Mutating a nanobody against an antibiotic biosynthesis monooxygenase

The target was an antibiotic biosynthesis monooxygenase from Pseudomonadota: MTRDASYYTILVEFDLKPGCRTAFMPLMLENARSSLSDEPGCLVFDVLSRADDEERVVLYEVYRDKSAFDAHLRAPHFLSFDAAIGDYVAAKRVIELSMESPPSAVTM

The starting binder was a nanobody: QVQLQESGGGLVQPGGSLRLSCAASGDGFDLYVAGWYRQSPGKQRELVATISRAGNTKHVYSVKGRFTISRENAKNAWYLQMNSLKPEDTGVYYCHASDYFDRESWGQGTQVTVSS

Predicted starting complex, target first:
Amino acid sequence: MTRDASYYTILVEFDLKPGCRTAFMPLMLENARSSLSDEPGCLVFDVLSRADDEERVVLYEVYRDKSAFDAHLRAPHFLSFDAAIGDYVAAKRVIELSMESPPSAVTM
Amino acid sequence: QVQLQESGGGLVQPGGSLRLSCAASGDGFDLYVAGWYRQSPGKQRELVATISRAGNTKHVYSVKGRFTISRENAKNAWYLQMNSLKPEDTGVYYCHASDYFDRESWGQGTQVTVSS
């Protein structure tokens, strides 16, 4: 199994406050769309919900490198998103991942 | 982790002013949420103010209108301007930073004493 050390990959988990999905999800989907369209270094931004609990949202994100992820954190659409979601989120966890296989979604 | 160092504390009379400074080491200072906390004798450390990555500020009610948090990303620093100081503002003030992963960094603290 080969590792590709060039990509920066994270998994983000949000536990939403009860009843906040309707307010949170439009903001999340707009942030995802803007990240893919406006950031050359954002290669994957998948927005998922746990099948057993729609108020647990999971993001899978792949960036060209760490510098591209830092650029995402400075982007106006991210700053707007980050500022807007605090009241809807009970908990956030961010997990750094190592890409163990060639990224299949990069060419998409 | 960022290393943080406070300065600007001291003894001041009621009604006076102080400006606290926090110097941060390392790159990417603009990516942190920055803040100030304080600890009065016999009490737990409490939040005073925060400033977001975008520059939005929040102040706790007891200091609103008297204290102002600000940041200078080019100097890797943030500040707490404290006006109209009261004896109940006495305590050790700590600068604080958190990154996107919610990893926290704390300064060593600077003493502020407000007494006549």

The site spanned helices and strands of the target. The helices presented hydrophobic F69, L73, F78 and L79 alongside D70, R74, D82 and A83, while the strands contributed residues including Y8, K92, V94 and E96. Numbering is sequential along each chain and follows no antibody scheme. All structures and binding outcomes were computed predictions, not measurements.

Initially, the binder's CDR1 lay against target D70, L73 and R74, its CDR2 reached L79 and D82, and its CDR3 set Y100 and F101 against the surface around F69 and V94. Each step mutated the best design so far, the parent sequence, and was compared with it.

1. S52R in CDR2 and F101S in CDR3 gave a better predicted binder. S52 had made no steady contact, whereas arginine formed a salt bridge with target D82, which binder R53 relinquished. F101 had rested on target F69, V94 and E96; serine kept V94 and hydrogen-bonded to E96, plausibly a better match for a carboxylate. The pose shifted, bringing binder Y32 onto F78 and D82 and drawing L31 away from D70 and R74. Neither mutation could be credited alone, and both were carried forward.

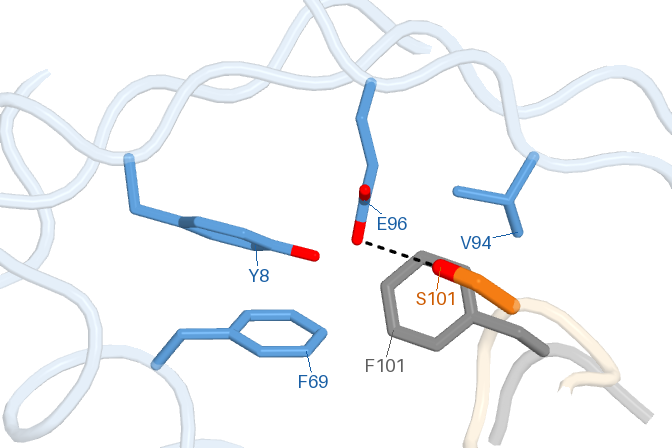
F101S near Y8, F69, V94 and E96, with the old side chain gray, the new one orange and target residues blue. Only one of the repeated predictions is pictured each time, with dashes for its possible hydrogen bonds; the discussion ignores those that don't recur across predictions.

2. L31I in CDR1 with A54G in CDR2 was expected to hurt greatly. L31 had no steady contact in the parent sequence, while A54 lay against target L79 and A83. Glycine removed that methyl group, but the variant could not be placed reliably on the target, leaving the cause open.

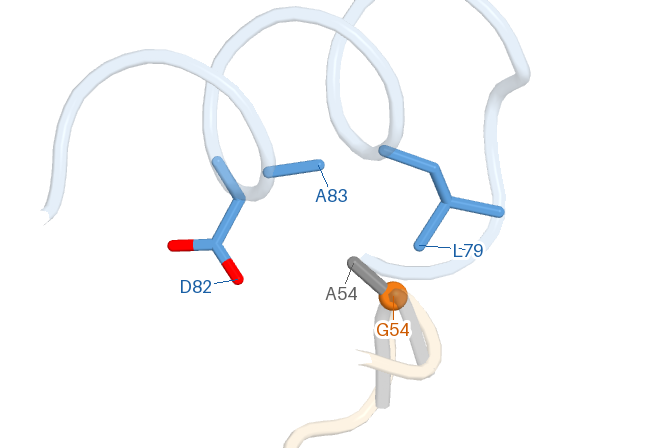
A54G overlaid on the parent pose, near target L79, D82 and A83.

3. G28K and L31I, both in CDR1, made a far poorer predicted binder. No dependable pose emerged. Since neither original residue had touched the target consistently, lost contacts did not explain the result.

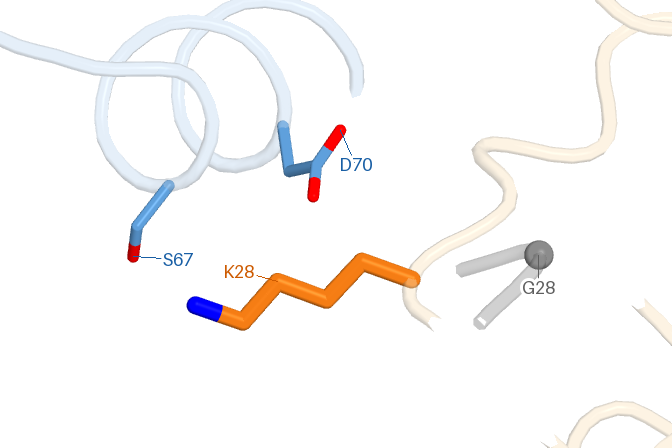
G28K overlaid on the parent pose, near target S67 and D70.

4. Pairing L31I with R53I in CDR2 was expected to hurt severely. R53 had rested on target L79, close to the like charge of R74. Isoleucine removed that charge, yet the complex became uncertain. L31I was common to steps 2 to 4, suggesting that this parent sequence tolerated it badly, although it was never tested alone.

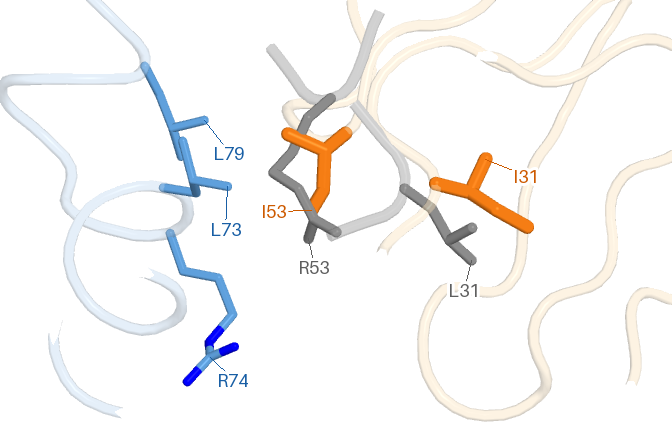
R53I and L31I near target L73, R74 and L79.

5. With Y32E in CDR1, R52Y and S101L, the nanobody was a much poorer predicted binder. Y32 had contacted target F78 and D82, R52 had paired with D82, and S101 had hydrogen-bonded to E96. Removing a positive charge and adding a negative one near D82 may have been unfavorable, but there was no trustworthy pose to confirm it.

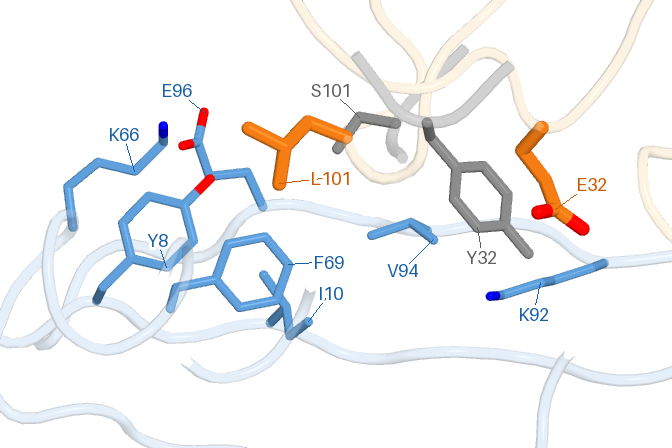
S101L and Y32E near target K66, F69, K92, V94 and E96.

6. R52S, R53K, N56G and S101F produced a poorer predicted binder. The set reversed step 1, giving up its polar bonds to target D82 and E96, and removed the CDR2 asparagine that had hydrogen-bonded to the backbone of A83. Lysine preserved the charge at position 53, but the new contacts could not be established.

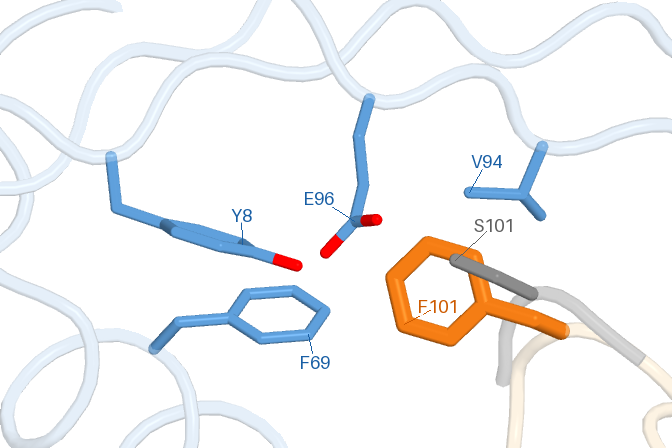
S101F near target Y8, F69, V94 and E96.

7. F29Y and Y32D in CDR1, with R103N in CDR3, were expected to hurt substantially. The backbone of F29 had hydrogen-bonded to target R74, Y32 had engaged F78 and D82, and R103 had formed a salt bridge with E96. The variant had no clear placement; its more negative charge perhaps suited those two acids poorly.

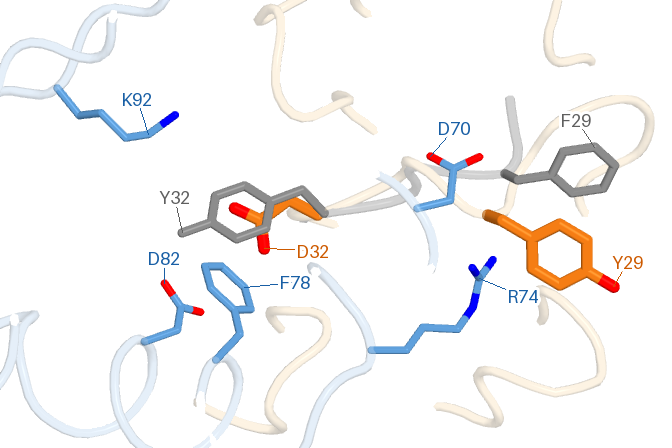
Y32D and F29Y overlaid on the parent pose, near target R74, F78 and D82.

8. Combining D30R in CDR1 with Y100E, S101R and D102F in CDR3 yielded a far poorer predicted binder. D30 had touched target L73 near the like-charged D70, S101 had bonded to E96, and D102 had only grazed K92. Y100 had nestled among F69, L73, F78, K92 and V94, a largely hydrophobic patch unlikely to suit glutamate. That mismatch remained an inference, as the pose was unresolved.

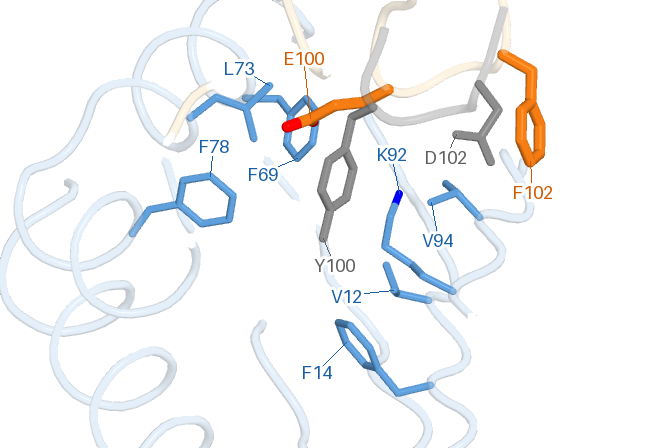
Y100E and D102F overlaid on the parent pose, near target F69, L73, F78, K92 and V94.

9. G28K, R53I and A54G together were expected to help. Position 28, previously without a steady partner, gained a salt bridge to target D70 despite the nearby positive K66. I53 lay against F78 and L79, replacing a likely repulsion from R74 with hydrophobic contact, while G54 lost A83 and only brushed L79. Binder L31 returned to D70 and R74, and Y32 left F78 and D82. All three mutations joined the parent sequence. Each had earlier fared badly beside L31I, which strengthened the suspicion against I31 in that background.

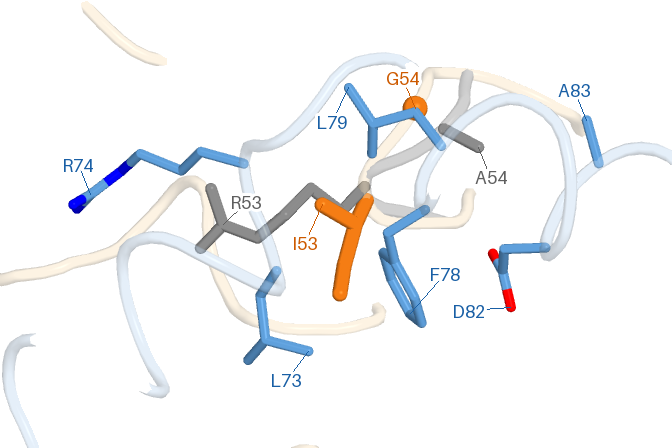
R53I and A54G near target R74, F78, L79, D82 and A83.

10. K28G, G54F, N56G and S101V resulted in a much poorer predicted binder. They removed the side chains that had made polar bonds to target D70, A83 and E96, and introduced a bulky ring where glycine had skimmed L79. Without a reliable complex, crowding could not be distinguished from lost bonds.

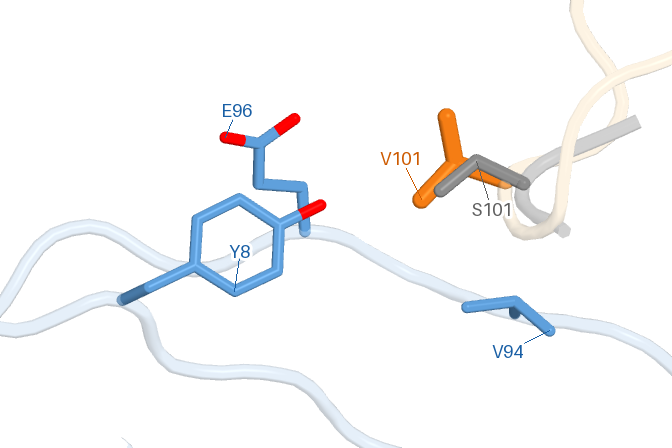
S101V near target Y8, V94 and E96.

11. The set D30L, R52H, N56G and S101I was expected to hurt markedly. L30 traded a salt bridge with target R74 for packing against D70, L73 and R74, and H52 offered D82 a hydrogen bond in place of a salt bridge. G56 lost A83, and I101 touched V94 and E96 without hydrogen bonding. Binder Y32 regained F78 and D82 as K28 left D70. Added packing apparently did not compensate for the lost polar interactions.

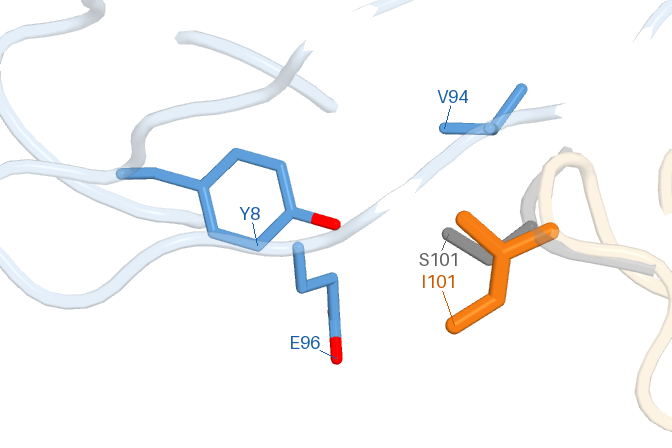
S101I near target Y8, V94 and E96.

12. The variant carrying L31I, R52H, Y100R and R103Y was a far poorer predicted binder. L31 had lain across target D70, L73 and R74, the two arginines had paired with D82 and E96, and Y100 had covered the hydrophobic patch. No convincing pose remained, possibly because charge had been taken from beside the acids and put on a nonpolar surface.

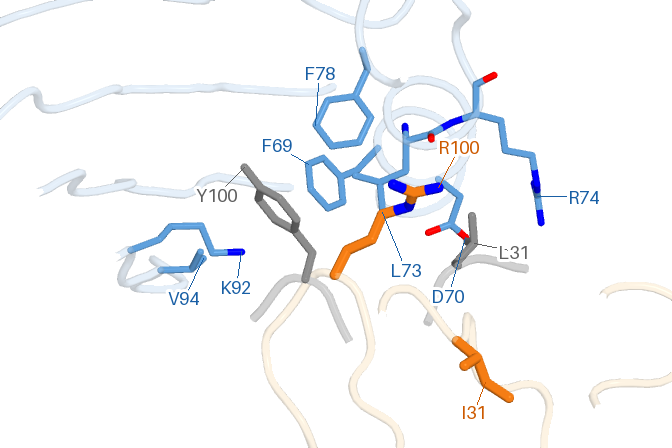
Y100R and L31I overlaid on the parent pose, near target F69, D70, L73, R74, F78 and V94.

13. L31G, R52H, Y100F and S101T were expected to hurt a great deal. Phenylalanine retained the ring that had met target F69, L73, F78 and V94, and threonine retained a hydroxyl like that bonded to E96. Glycine, however, removed the side chain lying on the helix, and histidine was a less likely ionic partner for D82. The binding geometry was uncertain, so even the conservative mutations could not be cleared.

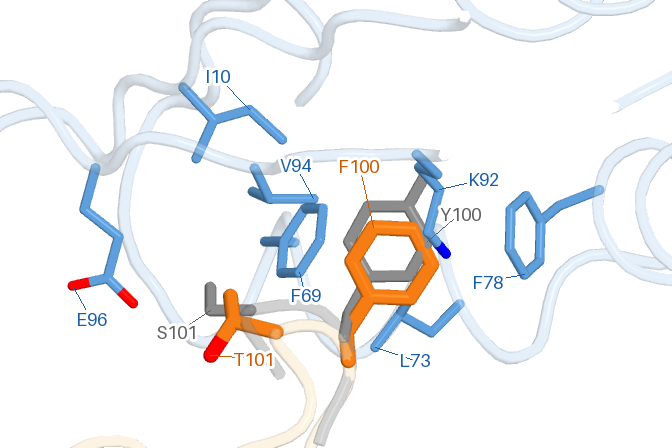
Y100F and S101T near target F69, L73, F78, V94 and E96.

14. L31I, V33T and A34I in CDR1, together with N56G, gave a far better predicted binder. I31 met target D70, L73 and R74 as leucine had, positions 33 and 34 made no steady contact before or after, and G56 gave up A83. These local contacts did not explain the gain. Elsewhere, binder R52 added a hydrogen bond to the backbone of D82, the G54 backbone also bonded to D82, and S101 settled against E96, while K28 moved away from both D70 and K66. Positions 33 and 34 may have reshaped the support for the loops, though no variant isolated them. All four mutations were kept, suggesting that the effects of L31I and N56G depended on context.

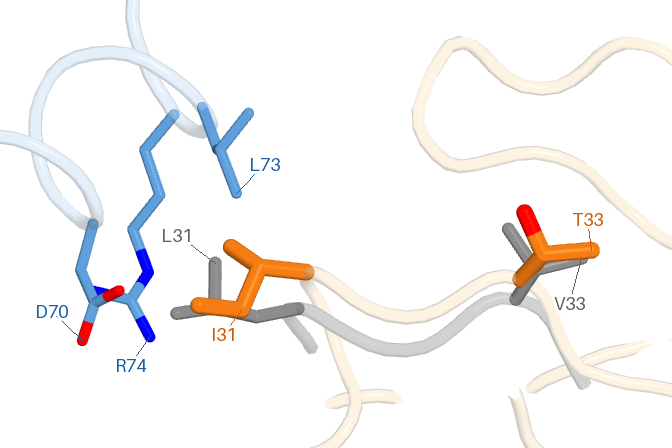
L31I and V33T near target D70, L73 and R74.

15. Rewriting CDR3 with Y100S, S101V, D102G and R103P was expected to hurt heavily. In the parent sequence, Y100 covered the hydrophobic patch, S101 hydrogen-bonded to target Y8 and E96, and D102 and R103 formed salt bridges with K92 and E96, respectively. The replacements lacked the corresponding ring, hydroxyl and charges, which probably accounted for the absence of a credible pose.

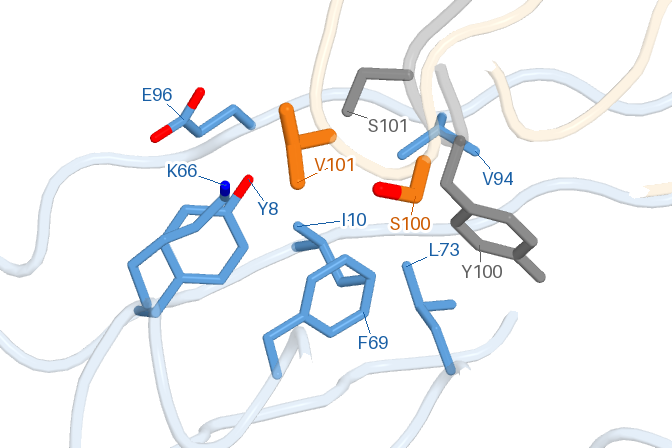
Y100S and S101V near target Y8, F69, L73, V94 and E96.

16. I53W, G54R, S101Y and R103G made the nanobody a much poorer predicted binder. I53 had rested on target F78, the G54 backbone had bonded to D82, and S101 and R103 had both engaged E96. Larger side chains may have crowded the interface while G103 forfeited a salt bridge, but the variant's position was too doubtful to tell.

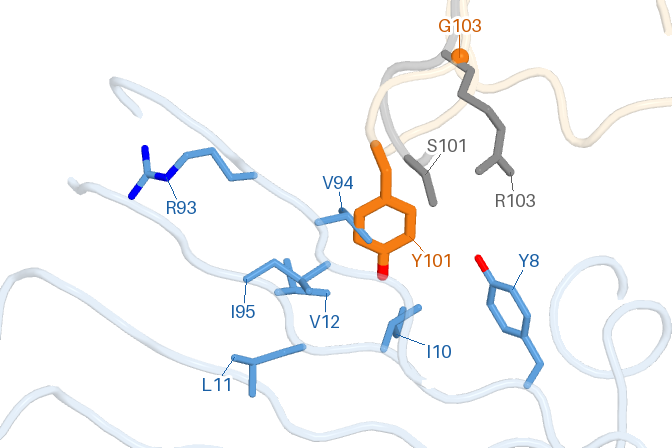
S101Y and R103G overlaid on the parent pose, near target Y8, I10, R93 and V94.

17. K28G, I31L, R52N and S101L were expected to hurt sharply. Contacts at positions 28 and 31 were unchanged. N52 kept the hydrogen bond to the backbone of target D82 but lost the salt bridge. L101 still touched V94 and E96 but could not hydrogen-bond to Y8 or E96, and binder R103 also lost its pairing with E96. The pattern suggested that these acids needed polar and charged partners beyond simple contact.

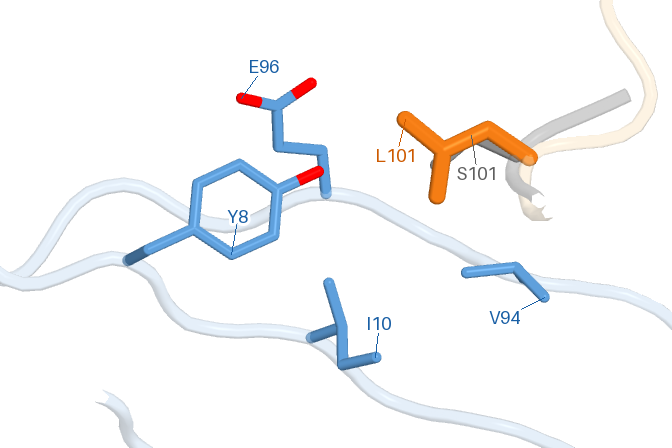
S101L near target Y8, I10, V94 and E96.

18. I31M, I53L and Y100K led to a far poorer predicted binder. The first two preserved hydrophobic character where the isoleucines had met the target's helices. The third replaced the ring on F69, L73, F78 and V94 with a flexible positive side chain, near the like charge of K92. It seemed the likeliest cause, although no firm pose was obtained.

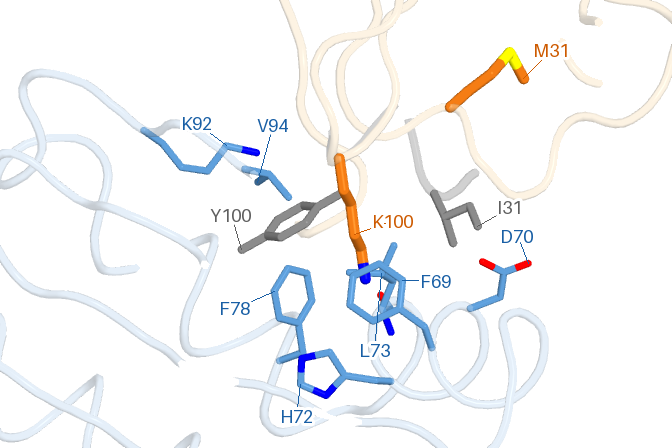
Y100K and I31M overlaid on the parent pose, near target F69, L73, F78, K92 and V94.

19. R52N, S101R and R103Y were expected to hurt strongly. N52 hydrogen-bonded to both the backbone and side chain of target D82, but without arginine's salt bridge. R101 took over the E96 salt bridge that position 103 lost, while giving up serine's contacts with Y8 and V94. Neutral bonding at D82 and a relocated charge at E96 were apparently, in combination, no substitute for the parent arrangement.

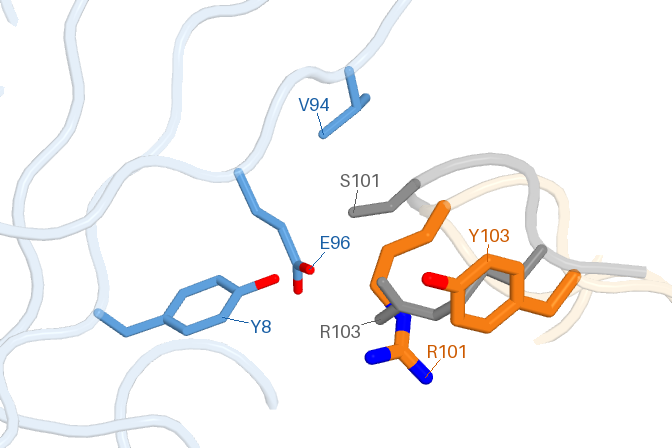
S101R and R103Y near target Y8, V94 and E96.

The best design came from step 14 and was a far better predicted binder than the start, with a confidently modelled interface. It carried G28K, L31I, V33T, A34I, S52R, R53I, A54G, N56G and F101S.

Its sequence was: QVQLQESGGGLVQPGGSLRLSCAASGDKFDIYTIGWYRQSPGKQRELVATIRIGGGTKHVYSVKGRFTISRENAKNAWYLQMNSLKPEDTGVYYCHASDYSDRESWGQGTQVTVSS

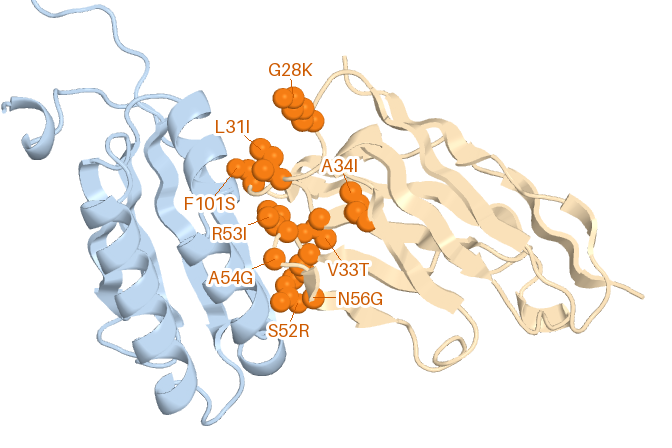
The whole final complex, with the target pale blue, the binder pale orange and side chains that differ from the start as orange spheres.

The predictions favored a binder that covered the target's hydrophobic patch and matched the charges around it. Binder Y100 supplied an aromatic ring for F69, L73, F78 and V94, plus a backbone hydrogen bond to K92. Aliphatic side chains at binder positions 31 and 53 extended the packing along the helices. Around them, binder R52 paired with target D82, R103 with E96, D30 with R74, and D102 with K92. Small residues completed the fit, with the S101 hydroxyl reaching target Y8 and E96 and the G54 backbone reaching D82. T33, I34 and G56 belonged to the favored combination despite making no steady contact.

The predictions disfavored variants that put a charged or small residue at position 100, removed arginine from 52 or 103, enlarged S101, placed bulk at 54, or made position 32 acidic. Because every step changed several residues, these preferences describe combinations, and each position is best judged together with its neighbors.